The target is the N-6 DNA methylase from Thiolapillus sp.

Target sequence: MLTLTTELQESAMSALPKYVHVDHRIITGIIDRLSNKNSASEWLRWMIDDVLADLTGQEKQYPPPRDALSDLRELGKLYAQAVFDCTPYTDLFGLIYMDLASRSTKSGLGQFFTPQVVTDMMAKMVGHQAKLPKDRLLTCLEPCCGSGVMLLSFARQIYADHGPGGLSRCGLYAIDLDITCCCMTAAQLLANAYIHEAPYGELLVLRGNALADSEDWITVVHATHPEL

Starting minibinder sequence: MSSPLDGIYNIIAGTNELPDSPVPDDNDEDVIFISAGLAQEFFDAVTSNDLSSEEIQELFQKTLQKYRDKGEGTIKKIWEKKRRSKERRRQ

All structures and binding changes described here are computational predictions, not experimental observations.

## Design 1: Ser2

The binder receives phenylalanine in place of Ser2, a loop residue that grazes target Asp54 and Gly57. The substitution is predicted to be roughly neutral for affinity, and the starting design remains the running best. Phe2 finds no stable partner, which probably explains why the added ring brings no benefit.

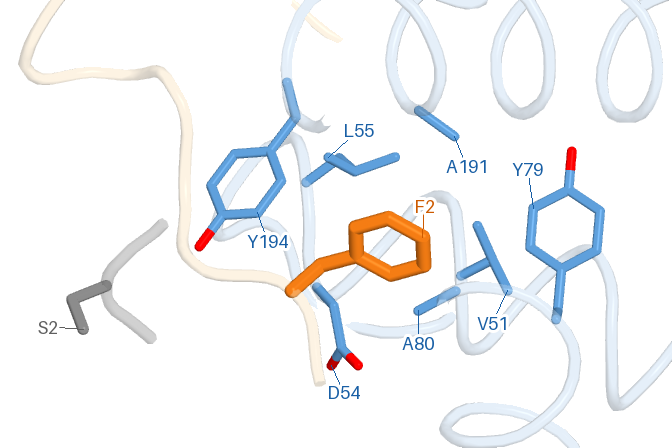
Phenylalanine (orange) in place of Ser2 (gray, old binder overlaid on the new pose), with target residues including Asp54, Leu55 and Tyr194 in blue. In every panel, a dashed line is a polar contact in that particular model; some don't hold up in repeat predictions, and the text doesn't count them.

## Design 2: Asp30, Ala39 and Gln57

This design has tyrosine in place of Asp30, tryptophan in place of Ala39 and histidine in place of Gln57. Loop residue Asp30 touches target Pro133 and forms a salt bridge with Arg136. In the binder's helices, Ala39 meets target Met122, and Gln57 brushes Met125 and Gln129.

The combination appears detrimental to predicted binding and is dropped. Tyr30 loses the salt bridge, and Trp39 extends to target Thr114 and Val118, while binder Gln40 and Phe42 lose contacts. The bulky tryptophan may crowd its neighbors, but its effect is not isolated.

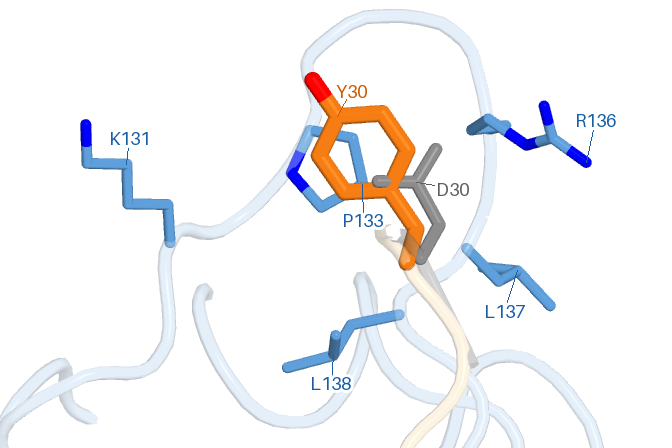
Tyrosine in place of Asp30, with target Pro133, Arg136 and Leu138.

## Design 3: Val31 and Tyr67

The changes are leucine in place of Val31, which skims target Thr139 from the binder's second strand, and glutamate in place of Tyr67, which meets target Pro143 from the second helix. In the model, this variant seems to bind more strongly than the running best, and it takes over that role. Leu31 rests against Thr139, while Glu67 has no lasting target contact. Closer packing between the strands may help, although either change could be responsible.

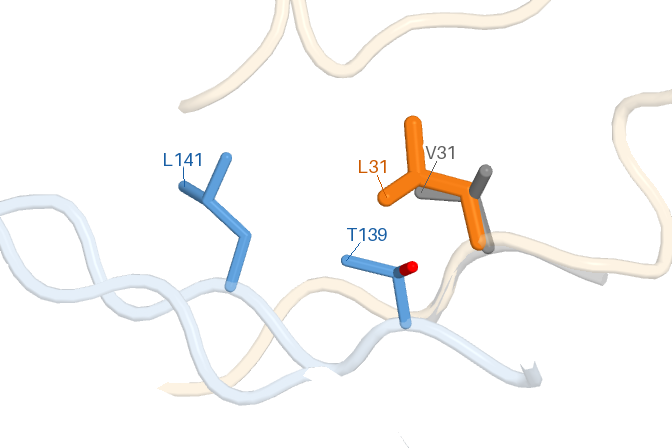
Leucine in place of Val31, with target Thr139 and Leu141.

## Design 4: Ser3 and Ser35

The binder's loops take glycine in place of Ser3 and histidine in place of Ser35. Ser3 hydrogen-bonds to the backbone of target Leu55, and Ser35 grazes target Glu142 and Met150. The variant is predicted to bind about as tightly as the running best and is not kept. Both new residues make only glancing contacts, and the hydrogen bond disappears, suggesting that it is dispensable.

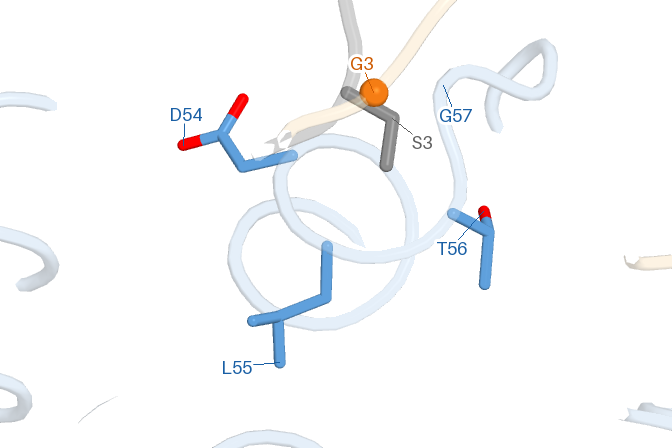
Glycine in place of Ser3, with target Asp54, Leu55, Thr56 and Gly57.

## Design 5: Thr74 and Trp79

The second helix receives tryptophan in place of Thr74 and glutamate in place of Trp79. Thr74 lightly touches target Pro143, Ile175 and Ala210, and Trp79 lies against target Leu206. With these changes, the modelled complex holds much as before, and neither is retained. Trp74 firms up the threonine's contacts and adds target Trp217, whereas Glu79 has no stable partner. Nonpolar packing gained at one site may offset that lost at the other.

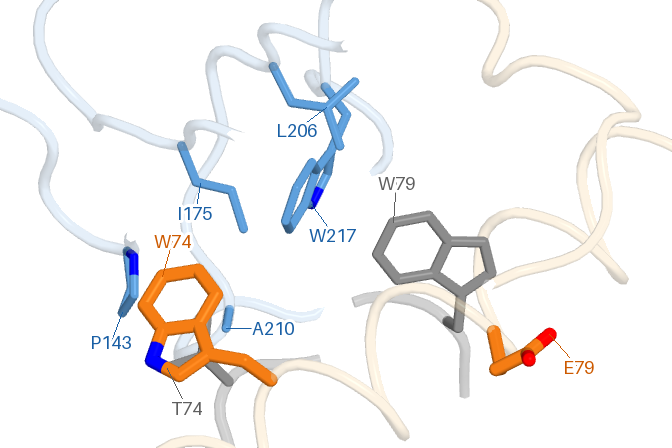
Tryptophan in place of Thr74 and glutamate in place of Trp79, with target Pro143, Ile175, Leu206 and Trp217.

## Design 6: Glu29 and Lys82

This design has alanine in place of Glu29, a loop residue that brushes target Leu138, and glutamate in place of Lys82, a helix residue with no persistent target contact. The substitutions are neutral for predicted affinity, so the running best stands. Neither new side chain engages the target, which may be why the altered charges are tolerated.

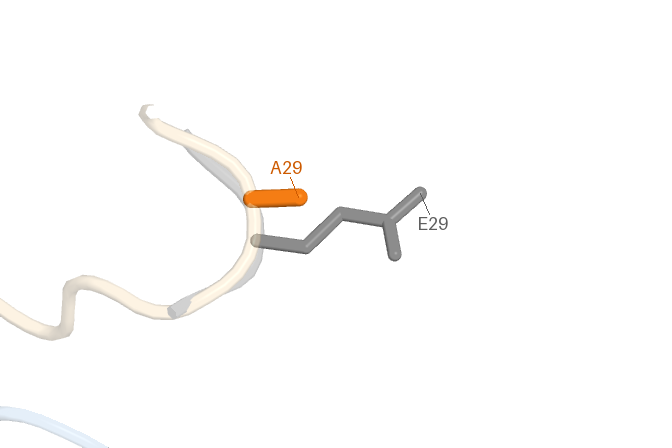
Alanine in place of Glu29, with no target residue near enough to show.

## Design 7: Ser2, Asp30 and Leu31

The changes are phenylalanine in place of Ser2, tyrosine in place of Asp30 and valine in place of Leu31. Ser2 has no stable partner here, Asp30 forms its salt bridge with target Arg136, and Leu31 rests on target Thr139. The set appears beneficial to predicted binding and gives the new running best.

Tyr30 lies along target Pro133, Arg136 and Leu138 and preserves a backbone hydrogen bond to Thr139, while Phe2 and Val31 make only faint contacts. Binder Asp28 now pairs with Arg136, so the loop may gain aromatic packing without giving up a salt bridge. The same tyrosine is present in design 2, which suggests that the accompanying changes matter.

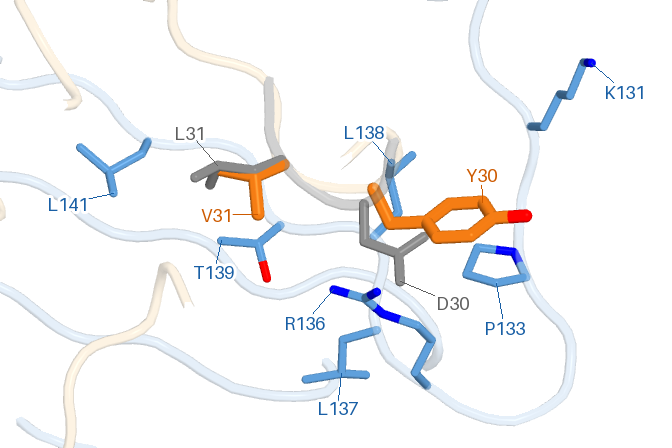
Tyrosine in place of Asp30 and valine in place of Leu31, with target Pro133, Arg136, Leu138 and Thr139.

## Design 8: Ile12, Tyr30 and Glu67

The binder takes glutamate in place of Ile12, asparagine in place of Tyr30 and tyrosine in place of Glu67. Ile12, in the first strand, pairs with the backbone of target His222. Tyr30 covers target Pro133, Arg136 and Leu138, and Glu67 grazes target Pro143.

In the model, this variant seems to bind less strongly than the running best and is discarded. Glu12 keeps the backbone pairing, Tyr67 finds no partner, and Asn30 no longer reaches Leu138. Loss of the ring at position 30 is one plausible cause.

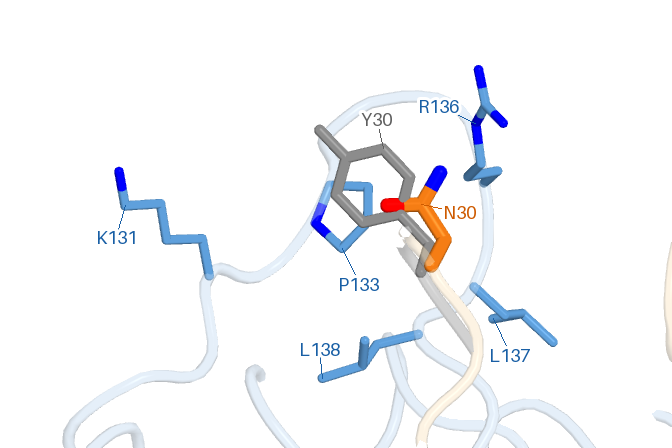
Asparagine in place of Tyr30, with target Pro133, Arg136 and Leu138.

## Design 9: Phe33 and Leu64

This design has glutamine in place of Phe33, which meets target Leu141 from the second strand, and isoleucine in place of Leu64, which skims target Val126 and Gln129 from the second helix. The variant is computed to bind less tightly than the running best and is set aside. Gln33 touches Leu141 and target Pro143, and Ile64 grazes target Met122. A polar amide probably suits this nonpolar surface less well than a ring, though the isoleucine may also contribute.

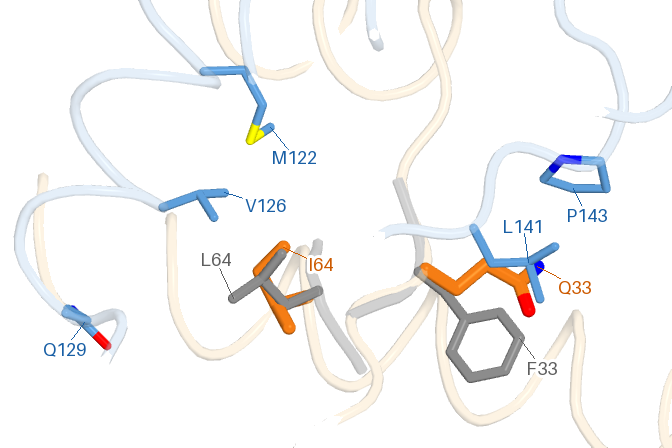
Glutamine in place of Phe33 and isoleucine in place of Leu64, with target Met122, Val126, Leu141 and Pro143.

## Design 10: Ser3, Ala13 and Glu17

The changes are lysine in place of Ser3, isoleucine in place of Ala13 and aspartate in place of Glu17. Loop residues Ser3 and Glu17 hydrogen-bond to target Leu55 and Thr219, respectively, and strand residue Ala13 touches target Gln58. The predicted complex stays about as stable as before, and the changes are not adopted.

Lys3 moves to target Tyr194, Ile13 adds target Val220 and Val221, and Asp17 preserves the bond to Thr219 through its backbone. Binder Pro4 loses its contacts, so gains and losses may cancel.

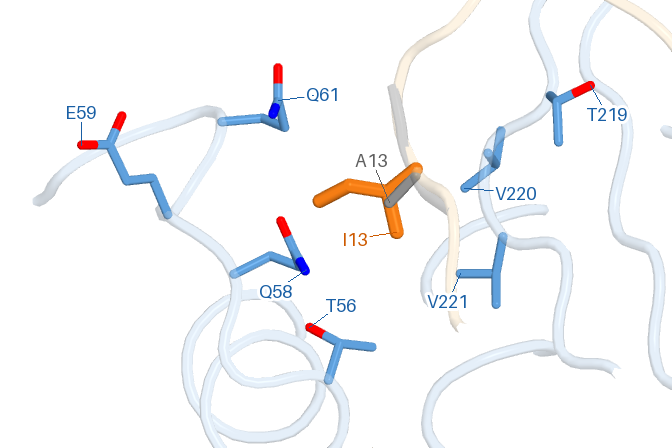
Isoleucine in place of Ala13, with target Gln58, Val220 and Val221.

## Design 11: Pro19

The binder receives leucine in place of Pro19, a loop residue lying against target Leu204 and His222. The substitution enhances predicted affinity, and this design becomes the running best. Leu19 contacts His222 and target Thr224, and its backbone hydrogen-bonds to His222. Unlike proline, leucine has a backbone NH and no ring to constrain it, which may let the loop fit the target strand more closely.

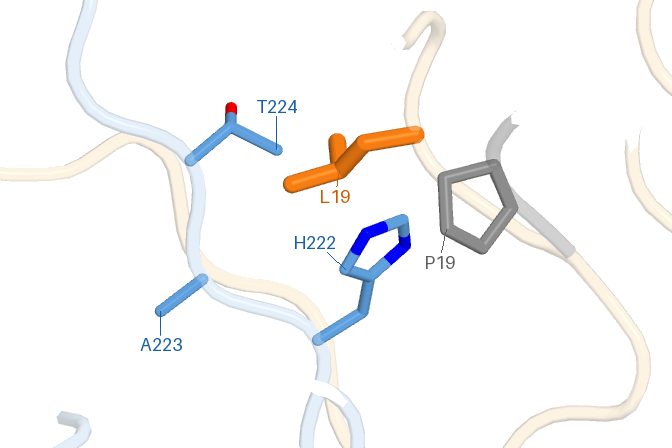
Leucine in place of Pro19, with the old binder overlaid on the new pose beside target His222, Ala223 and Thr224.

## Design 12: Ile8, Ile11 and Arg88

This design has valine in place of Ile8, leucine in place of Ile11 and lysine in place of Arg88. Loop residue Ile8 touches target Pro199, strand residue Ile11 meets target Thr56 and Ala223, and helix residue Arg88 forms a salt bridge with target Glu215. The changes appear inconsequential for predicted binding and are not carried forward. Val8 and Leu11 keep the same partners, probably because they remain similarly nonpolar. Lys88 loses the salt bridge at no evident cost.

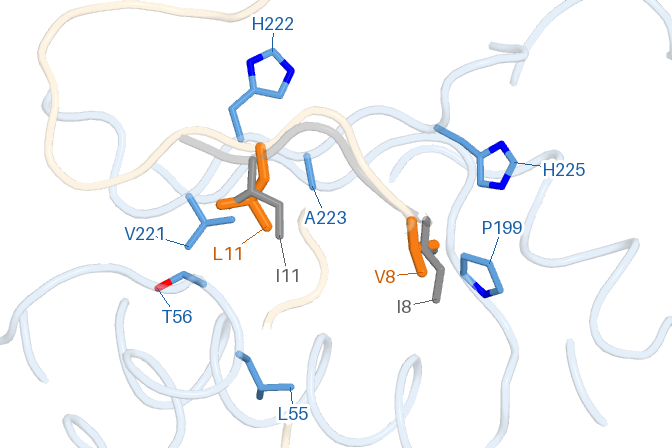
Leucine in place of Ile11 and valine in place of Ile8, with target Thr56, Pro199 and Ala223.

## Design 13: Gly14

The first strand takes asparagine in place of Gly14, which pairs with the backbone of target Thr219. In the model, the variant seems to bind about as strongly as the running best, which is retained. Asn14 keeps that pairing, adds a backbone bond to target Val220 and hydrogen-bonds to target Gln61. These added contacts leave the lack of improvement unexplained.

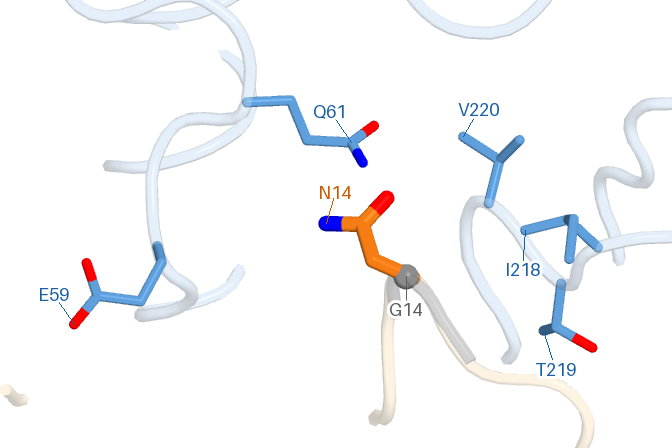
Asparagine in place of Gly14, with target Gln61, Thr219 and Val220.

## Design 14: Leu18, Phe60 and Lys77

The changes are glutamate in place of Leu18 and tyrosine in place of both Phe60 and Lys77. Loop residue Leu18 touches target Thr219 and His222. In the second helix, Phe60 sits against target Met122, Met125 and Val126, while Lys77 meets target Trp217 and hydrogen-bonds to the backbone of Ala210, Leu211 and Ala212.

The variant is predicted to bind far less tightly than the running best and is dropped. Glu18 disengages, Tyr60 keeps its nonpolar partners and adds target Gln129, and Tyr77 trades the lysine's contacts for target Asp213. The losses at positions 18 and 77 are plausible causes, but neither is tested alone.

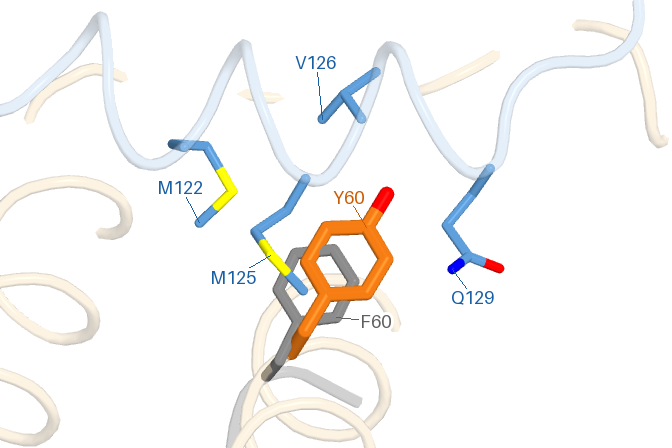
Tyrosine in place of Phe60, with target Met122, Met125, Val126 and Gln129.

## Design 15: Ser21

The binder receives threonine in place of Ser21, a loop residue hydrogen-bonded to target Glu202. The substitution is essentially neutral for computed affinity and is not kept. Thr21 loses the bond and only brushes target Glu202, His222 and Thr224, so this polar contact probably contributes little.

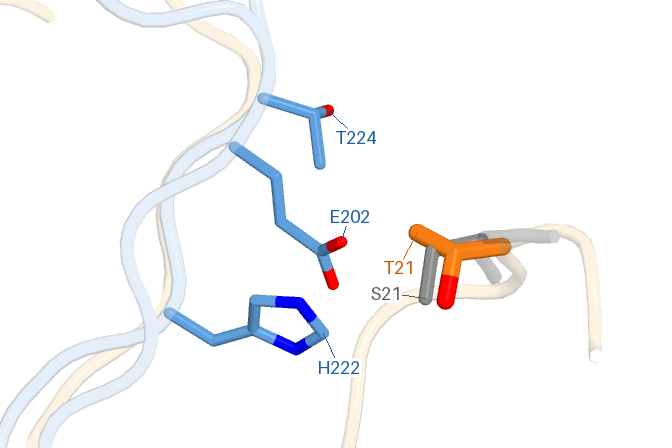
Threonine in place of Ser21, with target Glu202, His222 and Thr224.

## Design 16: Tyr30

The sole change is asparagine in place of Tyr30, the loop residue covering target Pro133, Arg136 and Leu138. It appears detrimental to predicted binding, so tyrosine stays. Asn30 keeps the backbone bond to target Thr139 but loses Leu138, and distant binder residues Leu5 and Ile8 also lose contacts. This comparison isolates position 30 and suggests that a broad ring fits the site better than a short amide.

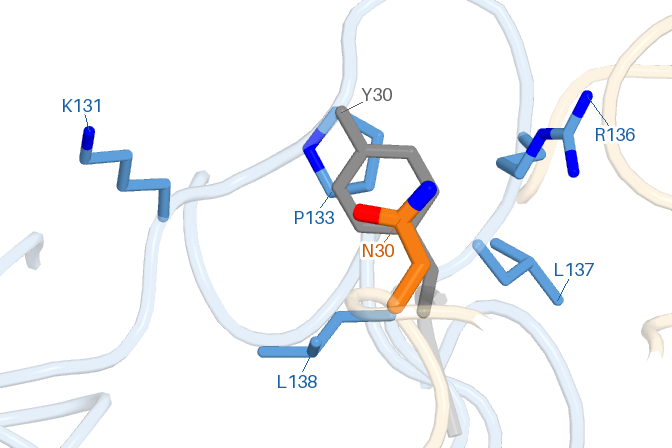
Asparagine in place of Tyr30, with target Lys131, Pro133, Arg136 and Leu138.

## Design 17: Ile8, Thr15 and Pro24

This design has histidine in place of Ile8, leucine in place of Thr15 and arginine in place of Pro24. Ile8 rests on target Pro199, strand residue Thr15 pairs with the backbone of target Thr219, and loop residue Pro24 grazes target Arg136. Owing to these changes, the modelled complex weakens greatly, and they are discarded.

The binder shifts position, none of the new residues holds a target contact, and binder Leu5 leaves target Leu55, Leu190 and Tyr194. The binder's N-terminal region seems to lose its anchoring, though no single change can be blamed.

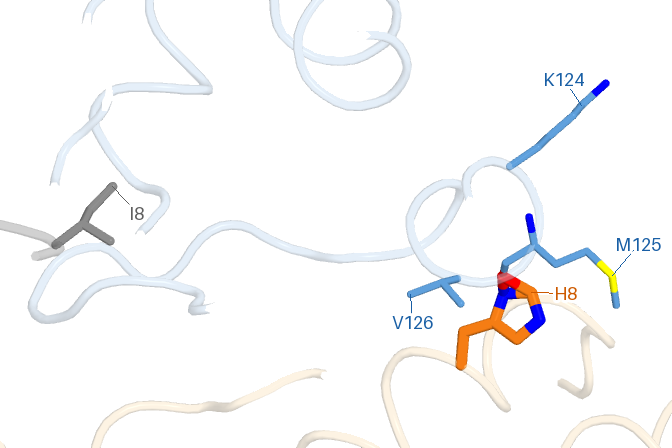
Histidine in place of Ile8, with the old binder overlaid on the new pose and target Lys124, Met125 and Val126 shown.

## Design 18: Phe42, Phe43 and Leu64

The helices take isoleucine in place of Phe42, methionine in place of Phe43 and valine in place of Leu64. The phenylalanines together cover target Val118, Met121, Met122 and Met125, while Leu64 skims target Val126 and Gln129. In the model, the variant seems to bind less strongly than the running best and is not adopted. Ile42 retains only Met122, Met43 keeps Val118 and Met121, and Val64 falls out of contact. Thinner coverage of this methionine-rich target helix is a likely reason.

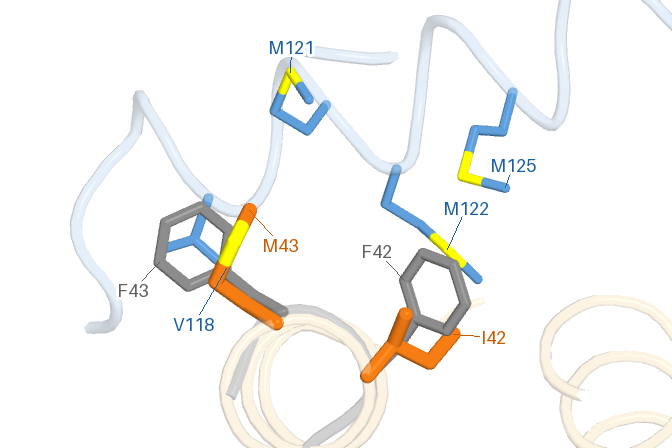
Isoleucine in place of Phe42 and methionine in place of Phe43, with target Val118, Met121, Met122 and Met125.

## The overall best design

Design 11 is the best overall, with predicted binding far better than that of the starting binder and a confidently modelled interface. It carries phenylalanine in place of Ser2, leucine in place of Pro19, tyrosine in place of Asp30 and glutamate in place of Tyr67.

Final sequence: MFSPLDGIYNIIAGTNELLDSPVPDDNDEYVIFISAGLAQEFFDAVTSNDLSSEEIQELFQKTLQKERDKGEGTIKKIWEKKRRSKERRRQ

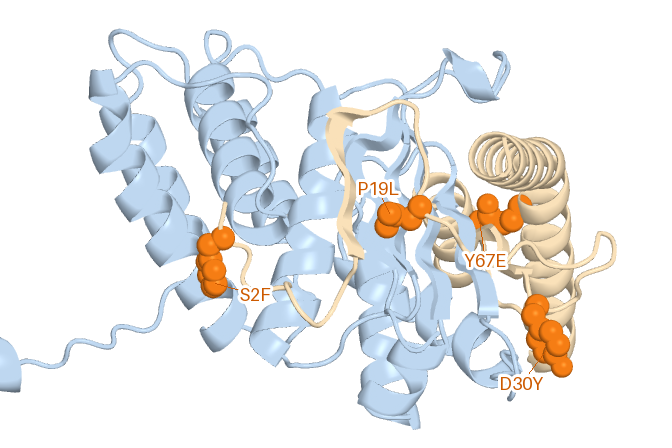
The final complex, with the target in pale blue, the binder in pale orange and side chains that differ from the start as orange spheres.

## What this target wants from a binder

The predictions favor backbone pairing with the target's strands, surrounded by nonpolar packing. Binder residues 10 to 15 run along target Thr219 to Thr224, and residues 30 to 34 pair with target Thr139 and Leu141. The clearest side-chain preferences, each supported by a single change, are leucine over proline at binder position 19 and tyrosine over asparagine at 30.

Less directly, the models favor aliphatic side chains at binder positions 5, 8, 11, 18, 32 and 34, aromatic rings at 9, 33, 42, 43 and 60, and lysine at 77 to bond with the target's backbone. This evidence comes from contacts and combined changes.

They argue against polar or charged replacements at binder positions 8, 18 and 33, and against smaller side chains facing the methionine-rich target helix, although each is tested only alongside other changes. Polar contacts from binder positions 3, 21 and 88 appear expendable, and extra contacts at 13, 14 and 74 bring no net predicted gain in the designs tried.